# Designing a nanobody against a cobalamin biosynthesis protein

The target is a cobalamin biosynthesis protein from Nostocales.

Target sequence: MVIKKLWVGIGCQKGISQQLINLVIKKVFQENQLIYHEIAGIATIDKKASEIGLLEFCNLEKLPLKTFSAELLNNVFVPNPNNTITKLVGTSSVAEASAILAASEITSKEIMLLVPKQIFRLPEAPATITVAVAKSENLIF

Starting nanobody, numbered sequentially along the chain: QVQLVESGGGLVQPGRSLRLSCAASGYTIRYLGMAWYRQAPGKQRELVASINPSGSAKYADSVKGRFTISRDNGKNTVYLQMNSLKPEDTAVYYCNVKGTKYWGQGTQVTVSS

Predicted complex (target, then binder):
């Protein structure tokens, strides 16, 4: 039985490729010893709902894409990884805020921020991709 | 899309109490600041109280000591306990995700003898 409990929050510049999104997510998962098949879905800001590379990635990987308004994301308090403090991150972390909201959509229980914001800058293009990973509470089998 | 539904309003005599509830759906309020506003006839909507995820609360001077905002994250609900009600508390009370355009439709509170 595979439990899908990890929400991957993405911030990215316009025109990011599916291949690069795939590479970065796998790198983050490998570096943080996370299980790729536990990904429940991808989260981001509503302006990215039409970002082709992101849509292609989600379609190929059979992952839902959840989007949230900039206004809502600006007002999300994000827990630190050990869940002792929550802080308002504002627009500085679409990746973290969207991951937290997506992970919390089906539960009112606490959400863990397993991977705080990781920023990847592409040397051949002035593009960045930001990734964060949140874990929802385990579902009962 | 956050949806907010207020309840608990009504007609009460001065000096009595009411408890308002704001049930949220769509997303948990656990990681959001929440607020109560009110609007009396012919007046601007004003902040009554706000509460952040830590439970830290702020109040308008006109209600300090009489009103208490609280949250129950397990029920995805925010409350406003209104004690020692006065006729000037008469208004429509609105729940709001702090800093955003996400509002409830309001619940009427009328304080009259």
């Amino acid at each position: 039985m595979v439990i899908k409990k990890l929400w991957v929050g993405i911030g990215c510049q316009k025109g990011i490729s599916q291949q690069l999104i795939n590479l970065v997510i796998k790198k983050v998962f490998q570096e943080n010893q996370l299980i790729y098949h536990e990904i429940a879905g991808i989260a981001t800001i509503d302006k990215k709902a039409s970002e082709i590379g992101l849509l292609e990635f989600c379609n190929l990987e059979k992952l839902p894409l959840k989007t949230f308004s900039a206004e809502l994301l600006n007002n999300v308090f994000v827990p630190n990884p050990n869940n002792t403090i929550t802080k308002l991150v504002g627009t500085s972390s679409v990746a973290e805020a969207s991951a937290i909201l997506a992970a919390s959509e089906i539960t009112s229980k606490e959400i863990m921020l397993l991977v705080p914001k990781q920023i990847f800058r592409l040397p051949e293009a002035p593009a960045t991709i930001t990734v964060a990973v949140a874990k929802s509470e385990n579902l009962i089998f | 899309q956050v949806q907010l539904v207020e309840s608990g309003g009504g007609l009460v005599q001065p000096g009595r109490s009411l408890r308002l509830s704001c049930a949220a759906s769509g997303y948990t309020i656990r990681y959001l600041g929440m607020a109560w506003y009110r609007q009396a006839p012919g007046k601007q909507r004003e902040l009554v109280a706000s509460i952040n995820p830590s439970g830290s609360a702020k109040y308008a001077d006109s209600v300090k000591g009489r009103f208490t905002i609280s949250r129950d994250n397990g029920k995805n609900t925010v409350y406003l306990q209104m004690n020692s009600l006065k006729p000037e508390d008469t208004a429509v009370y609105y729940c709001n995700v702090k800093g955003t355009k996400y509002w409830g439709q309001g619940t009427q509170v009328t304080v009259s003898s």

All structures and effects on binding are computed predictions, not measurements.

## CDR1 and CDR3

Problem: What does T28S/K101S in the nanobody do to affinity for the target?

Solution: It raises predicted affinity. In CDR1, S28 keeps the threonine's contact with target S104. In CDR3, S101 retains the backbone hydrogen bond to target E71 and adds a side-chain one, while binder Y102 gains contact with that glutamate. A short hydroxyl side chain may suit E71 better than a flexible lysine, though neither substitution is tested alone. This mutant becomes the template, the design on which further substitutions are made.

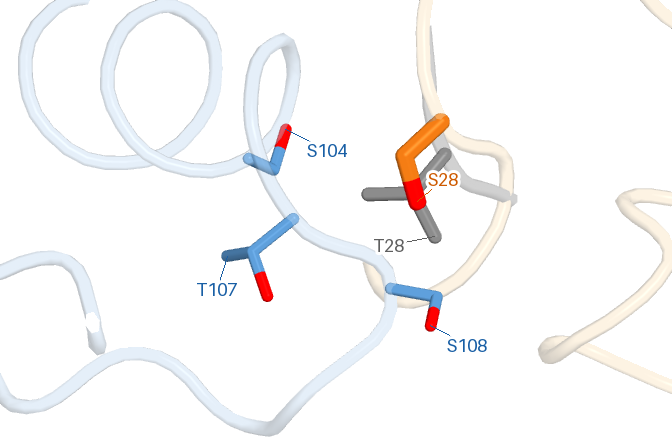
T28S is shown near target S104, T107 and S108, with the old side chain gray, the new one orange and target residues blue. These views use one predicted model apiece and draw its polar contacts as dashes; the text counts only contacts that most of the models share.

Problem: How would Y31M/T100R/S101R change the interaction with the target?

Solution: It would greatly weaken the modelled interaction, so the template stays. In CDR1, M31 still meets target F77, P79 and I100, but loses the tyrosine's contact with target I111 and the hydrogen bond to its backbone. In CDR3, R100 loses target N75, R101 keeps only the backbone bond to target E71, and Y102 loses a hydrogen bond to target S69. Both loops probably contribute to the decline.

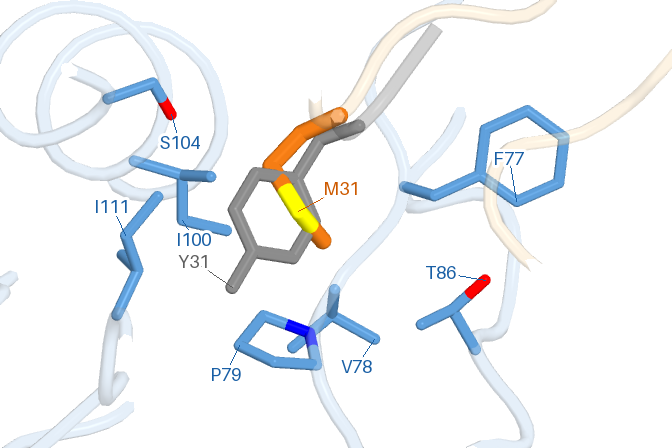
Y31M is shown among target F77, P79, I100 and I111.

Problem: Does S28N/R30T/Y31W favor or disfavor binding to the target?

Solution: It strongly disfavors predicted binding and is dropped. The mutant cannot be placed reliably, so its contacts are unknown. In the template's CDR1, R30 hydrogen-bonds to the backbone of target S108 and K109. Threonine may be too short to do so, and tryptophan lacks the hydroxyl that Y31 offers target I111.

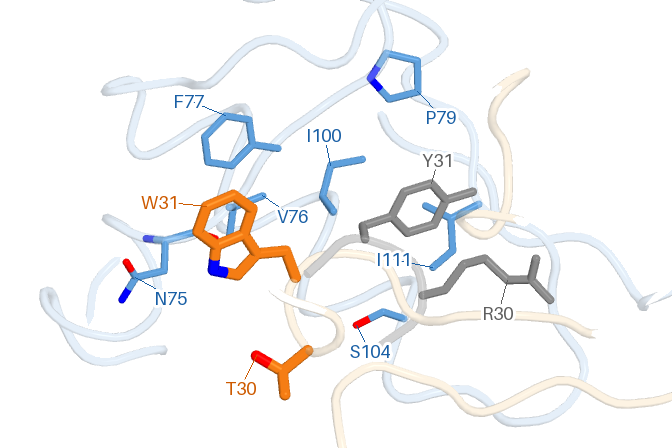
Y31W and R30T appear with target F77, P79, I100 and I111.

## CDR2 and the edges of the interface

Problem: What does G33P/N52D/S54Y do to affinity?

Solution: It leaves predicted affinity about the same, and the template is kept. P33 in CDR1 rests against target N75 and F77, which glycine only grazes. In CDR2, D52 preserves the asparagine's contact with target F77, and Y54 reaches target F77 and K87 where serine has no steady partner. The added contacts bring no clear benefit.

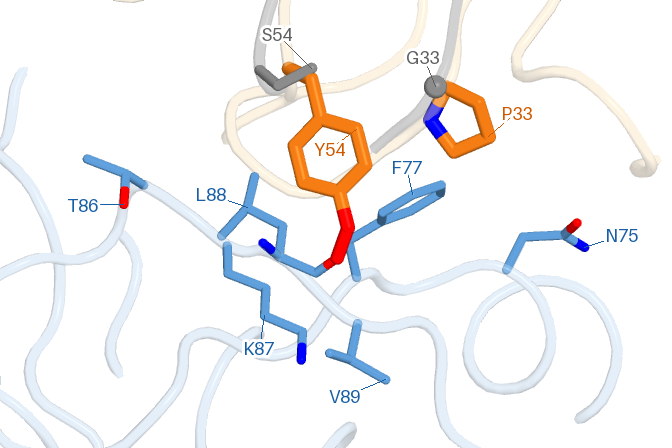
G33P and S54Y are drawn beside target N75, F77 and K87.

Problem: How would Y27A/K98Q change the interaction?

Solution: It likely wouldn't change the modelled interaction, and it is not adopted. A27 in CDR1 gives up the ring's packing against target F68 and only brushes target E105, while binder Y31 gains contact with target S104. Q98 in CDR3, like the lysine, hardly reaches target N75. The ring at position 27 seems dispensable here.

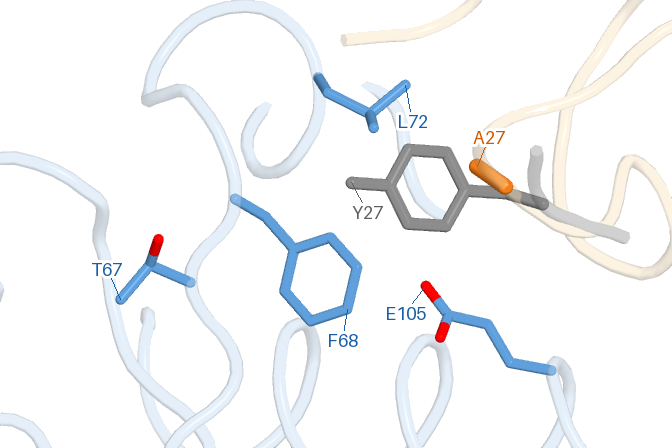
Y27A is shown with target F68, L72 and E105.

Problem: Does G26S/A57G favor or disfavor binding?

Solution: It is predicted to do neither, so the template stands. S26 in CDR1 skims target E105, as glycine does, and also target I106. Position 57 in CDR2 has no lasting contact either way. Both sites look peripheral, and binder R30 loses its contact with target E110 at no evident cost.

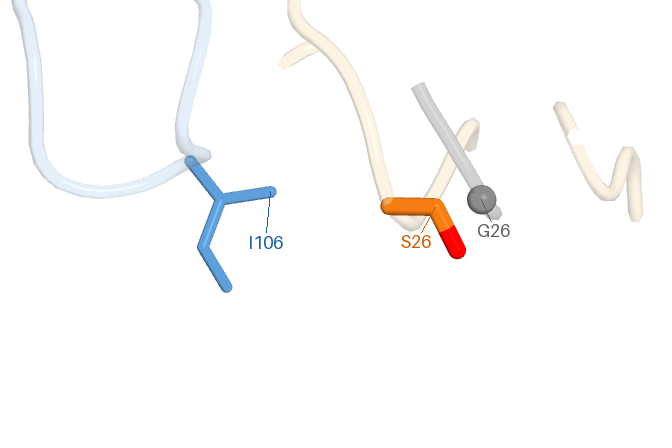
G26S appears next to target I106.

## Around target L72 and F77

Problem: What does S28E/Y31W/S101A do to affinity?

Solution: It sharply lowers predicted affinity and is discarded. No trustworthy complex emerges, so only the old contacts offer clues. Tryptophan may fit poorly where Y31 lies among target F77, P79, I100 and I111. Glutamate puts length and charge where S28 meets target S104, and alanine cannot make the side-chain hydrogen bond from S101 to target E71.

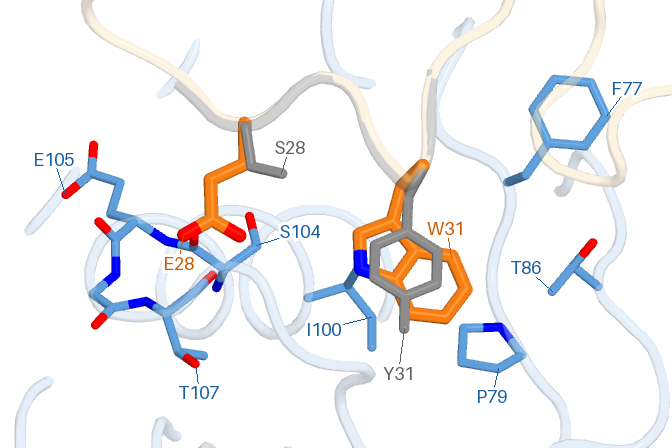
Y31W and S28E are laid onto the template's pose, near target F77, I100 and S104.

Problem: How would S28E/R30S/L32A change the interaction?

Solution: It is expected to weaken it greatly, and the template is retained. The mutant's position on the target is uncertain. In the template, L32 sits against the hydrophobic target residues L72 and V76, and R30 extends to target S108, K109 and E110. Shortening both CDR1 side chains plausibly removes these supports, though E28 may also matter.

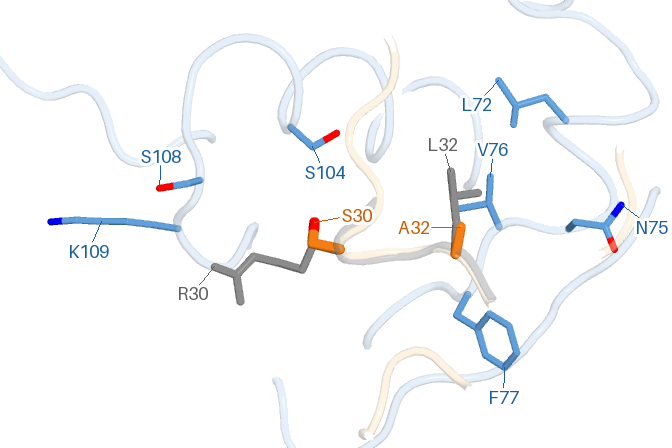
L32A and R30S are overlaid on the template's pose, with target L72, V76, S108 and K109.

Problem: Does G33A/T100A/Y102N favor or disfavor binding?

Solution: It disfavors predicted binding and is not kept. In CDR3, A100 loses the threonine's contacts with target E71 and N75 and only grazes target L72. N102 loses the tyrosine's hydrogen bond to target S69 and its packing against E71 and L72, and binder S101 loses its backbone bond to E71. New backbone bonds from binder A33 and K98 to target N75 apparently do not compensate.

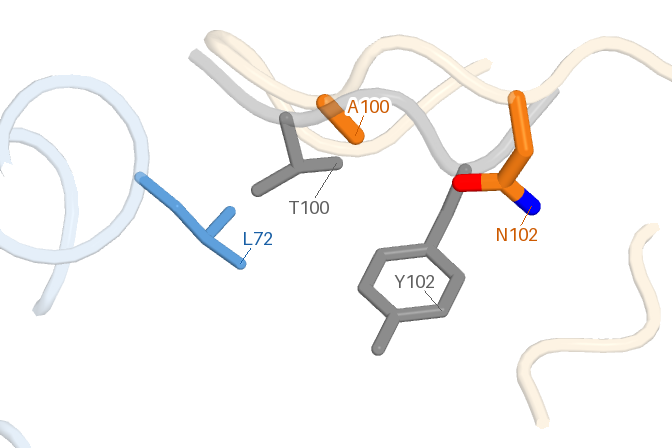
T100A and Y102N are shown by target L72, with the template laid onto the mutant's pose.

Problem: What does Y31D/L32I/N52G do to affinity?

Solution: It lowers predicted affinity by a wide margin, so the template remains. With no dependable placement, any explanation is tentative. Aspartate would bring charge into the largely hydrophobic site of Y31, isoleucine would reshape the side chain facing target L72 and V76, and glycine would remove the CDR2 side chain that leans on target F77.

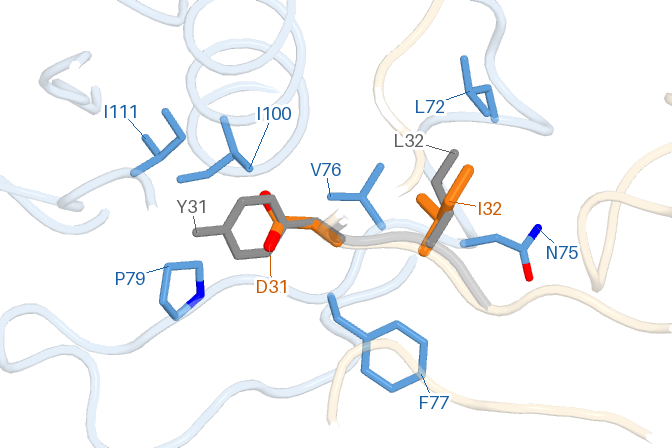
Y31D and L32I are laid onto the template's pose, among target L72, V76, F77 and I111.

Problem: How would R30N/L32M/G99D change the interaction?

Solution: It would make the modelled interaction much weaker, and it is set aside. N30 keeps the hydrogen bond to the backbone of target S108 but loses target K109 and E110, suggesting that arginine's length matters. M32 still meets target L72 and V76 and adds N75. In CDR3, D99 trades glycine's faint contact with target N75 for a salt bridge to target K87. These contacts only partly explain so large a drop.

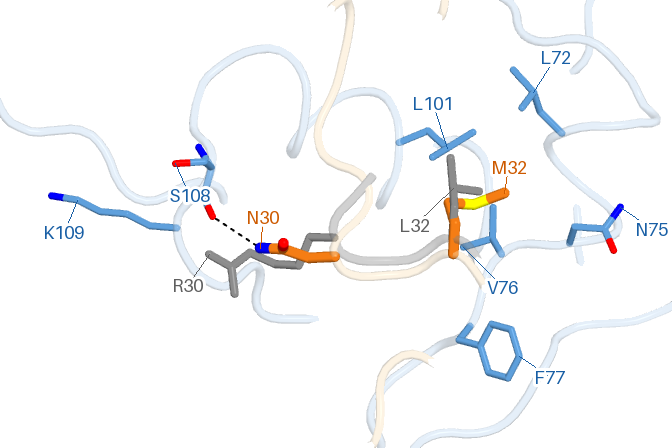
L32M and R30N appear with target L72, V76, S108 and K109.

## CDR1 and its neighboring loops

Problem: Does G26S/G33P/K58N favor or disfavor binding?

Solution: It favors predicted binding, and this mutant becomes the template. P33 settles against target N75 and F77, which glycine scarcely reaches, and may stiffen CDR1. Position 26 shifts its light contact from target E105 to I106, while position 58 in CDR2 has no steady contact before or after. G26S and G33P each occur in an earlier neutral mutant, so no single substitution can take the credit.

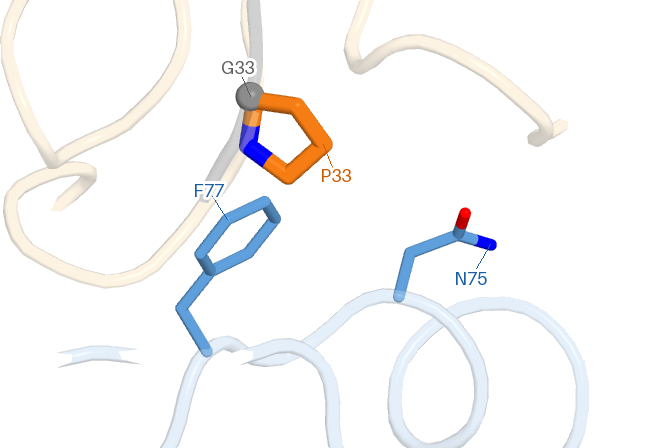
G33P is drawn with target N75 and F77.

Problem: What does R30K/Y31E do to affinity?

Solution: It lowers predicted affinity steeply and is not carried forward. The bound arrangement is unresolved. Glutamate probably suits the nonpolar surface of target P79, I100 and I111 poorly. Lysine keeps the positive charge of R30 but lacks its guanidinium group, a good hydrogen-bond donor for the backbone of target S108.

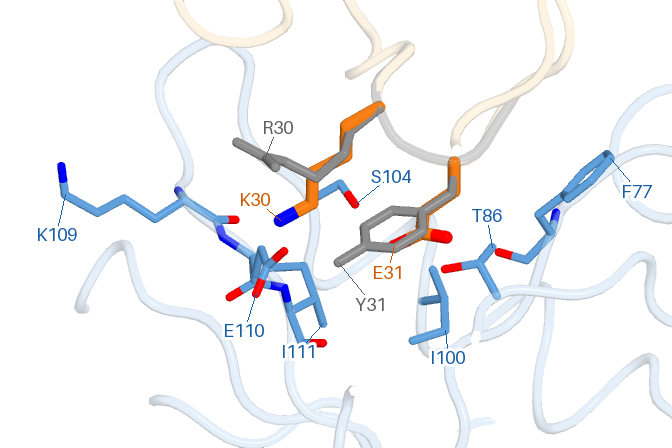
Y31E and R30K are overlaid on the template's pose, near target F77, I100, K109 and I111.

Problem: How would S28N/P53A/T100G change the interaction?

Solution: It is predicted to weaken it severely, leaving the template in place. The new contacts cannot be read reliably, but all three loops are affected. In the template, S28 meets target S104, P53 meets target F77, and T100 meets target E71 and N75. Enlarging the first and trimming the others may disturb the fit in several places.

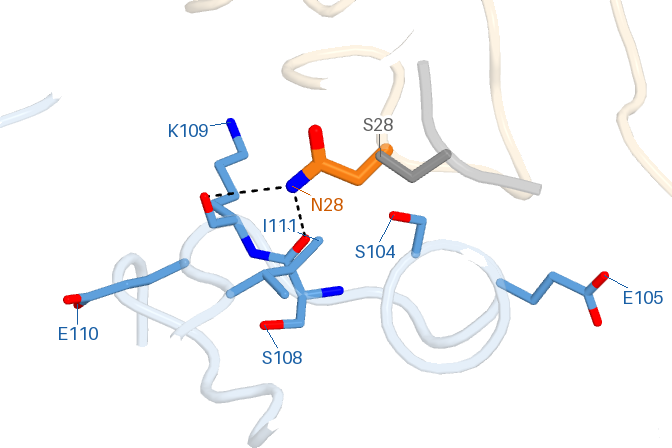
S28N is shown near target S104, E105 and S108.

Problem: Does Y27R/T100N favor or disfavor binding?

Solution: It strongly disfavors computed binding and is dropped. R27 leaves target F68 and only skims the target loop from S104 to S108. N100 loses target N75 and hardly reaches E71. Binder Y102 also loses target S69 and E71, and binder R30 loses target E110. Since alanine is tolerated at position 27, the missing ring is a less likely cause than the arginine itself or the disturbed CDR3.

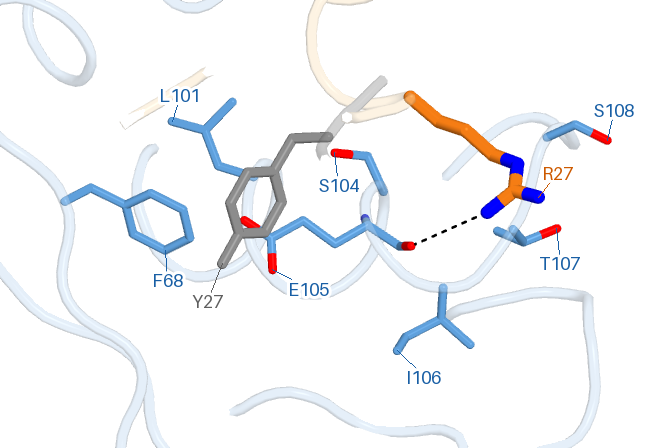
Y27R appears with target F68 and the target loop from S104 to S108.

## The whole interface

The best design overall is T28S/K101S combined with G26S/G33P/K58N. It is predicted to bind far better than the starting nanobody, and its interface is modelled with confidence.

Final sequence: QVQLVESGGGLVQPGRSLRLSCAASSYSIRYLPMAWYRQAPGKQRELVASINPSGSANYADSVKGRFTISRDNGKNTVYLQMNSLKPEDTAVYYCNVKGTSYWGQGTQVTVSS

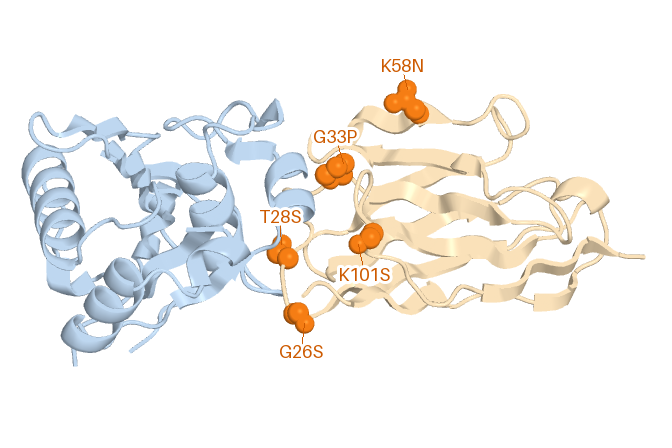
The final complex is shown with the target pale blue, the binder pale orange and the side chains that differ from the start as orange spheres.

The predictions favor a binder centered on R30, Y31 and L32 of CDR1. The long arginine reaches target S108 to E110. The tyrosine pairs its backbone with target F77, lies among P79, I100 and I111, and hydrogen-bonds to the backbone of I111. The leucine covers target L72, V76 and L101. Every mutant that alters this trio fares far worse, although each carries several substitutions.

In CDR3, the predictions favor hydroxyl-bearing side chains: threonine at 100 against target E71 and N75, serine at 101 bonded to E71, and tyrosine at 102 spanning target S69, E71 and L72. A small serine at 28 suits target S104, while binder P33, N52 and P53 gather around target F77. Binder positions 26, 54, 57, 58 and 98 appear more permissive.

The predictions argue against acidic or bulkier residues at 31, shorter ones at 30, larger ones at 28, and replacing L32 or T100. An extra contact or salt bridge at the edge is not expected to make up for disturbing this core.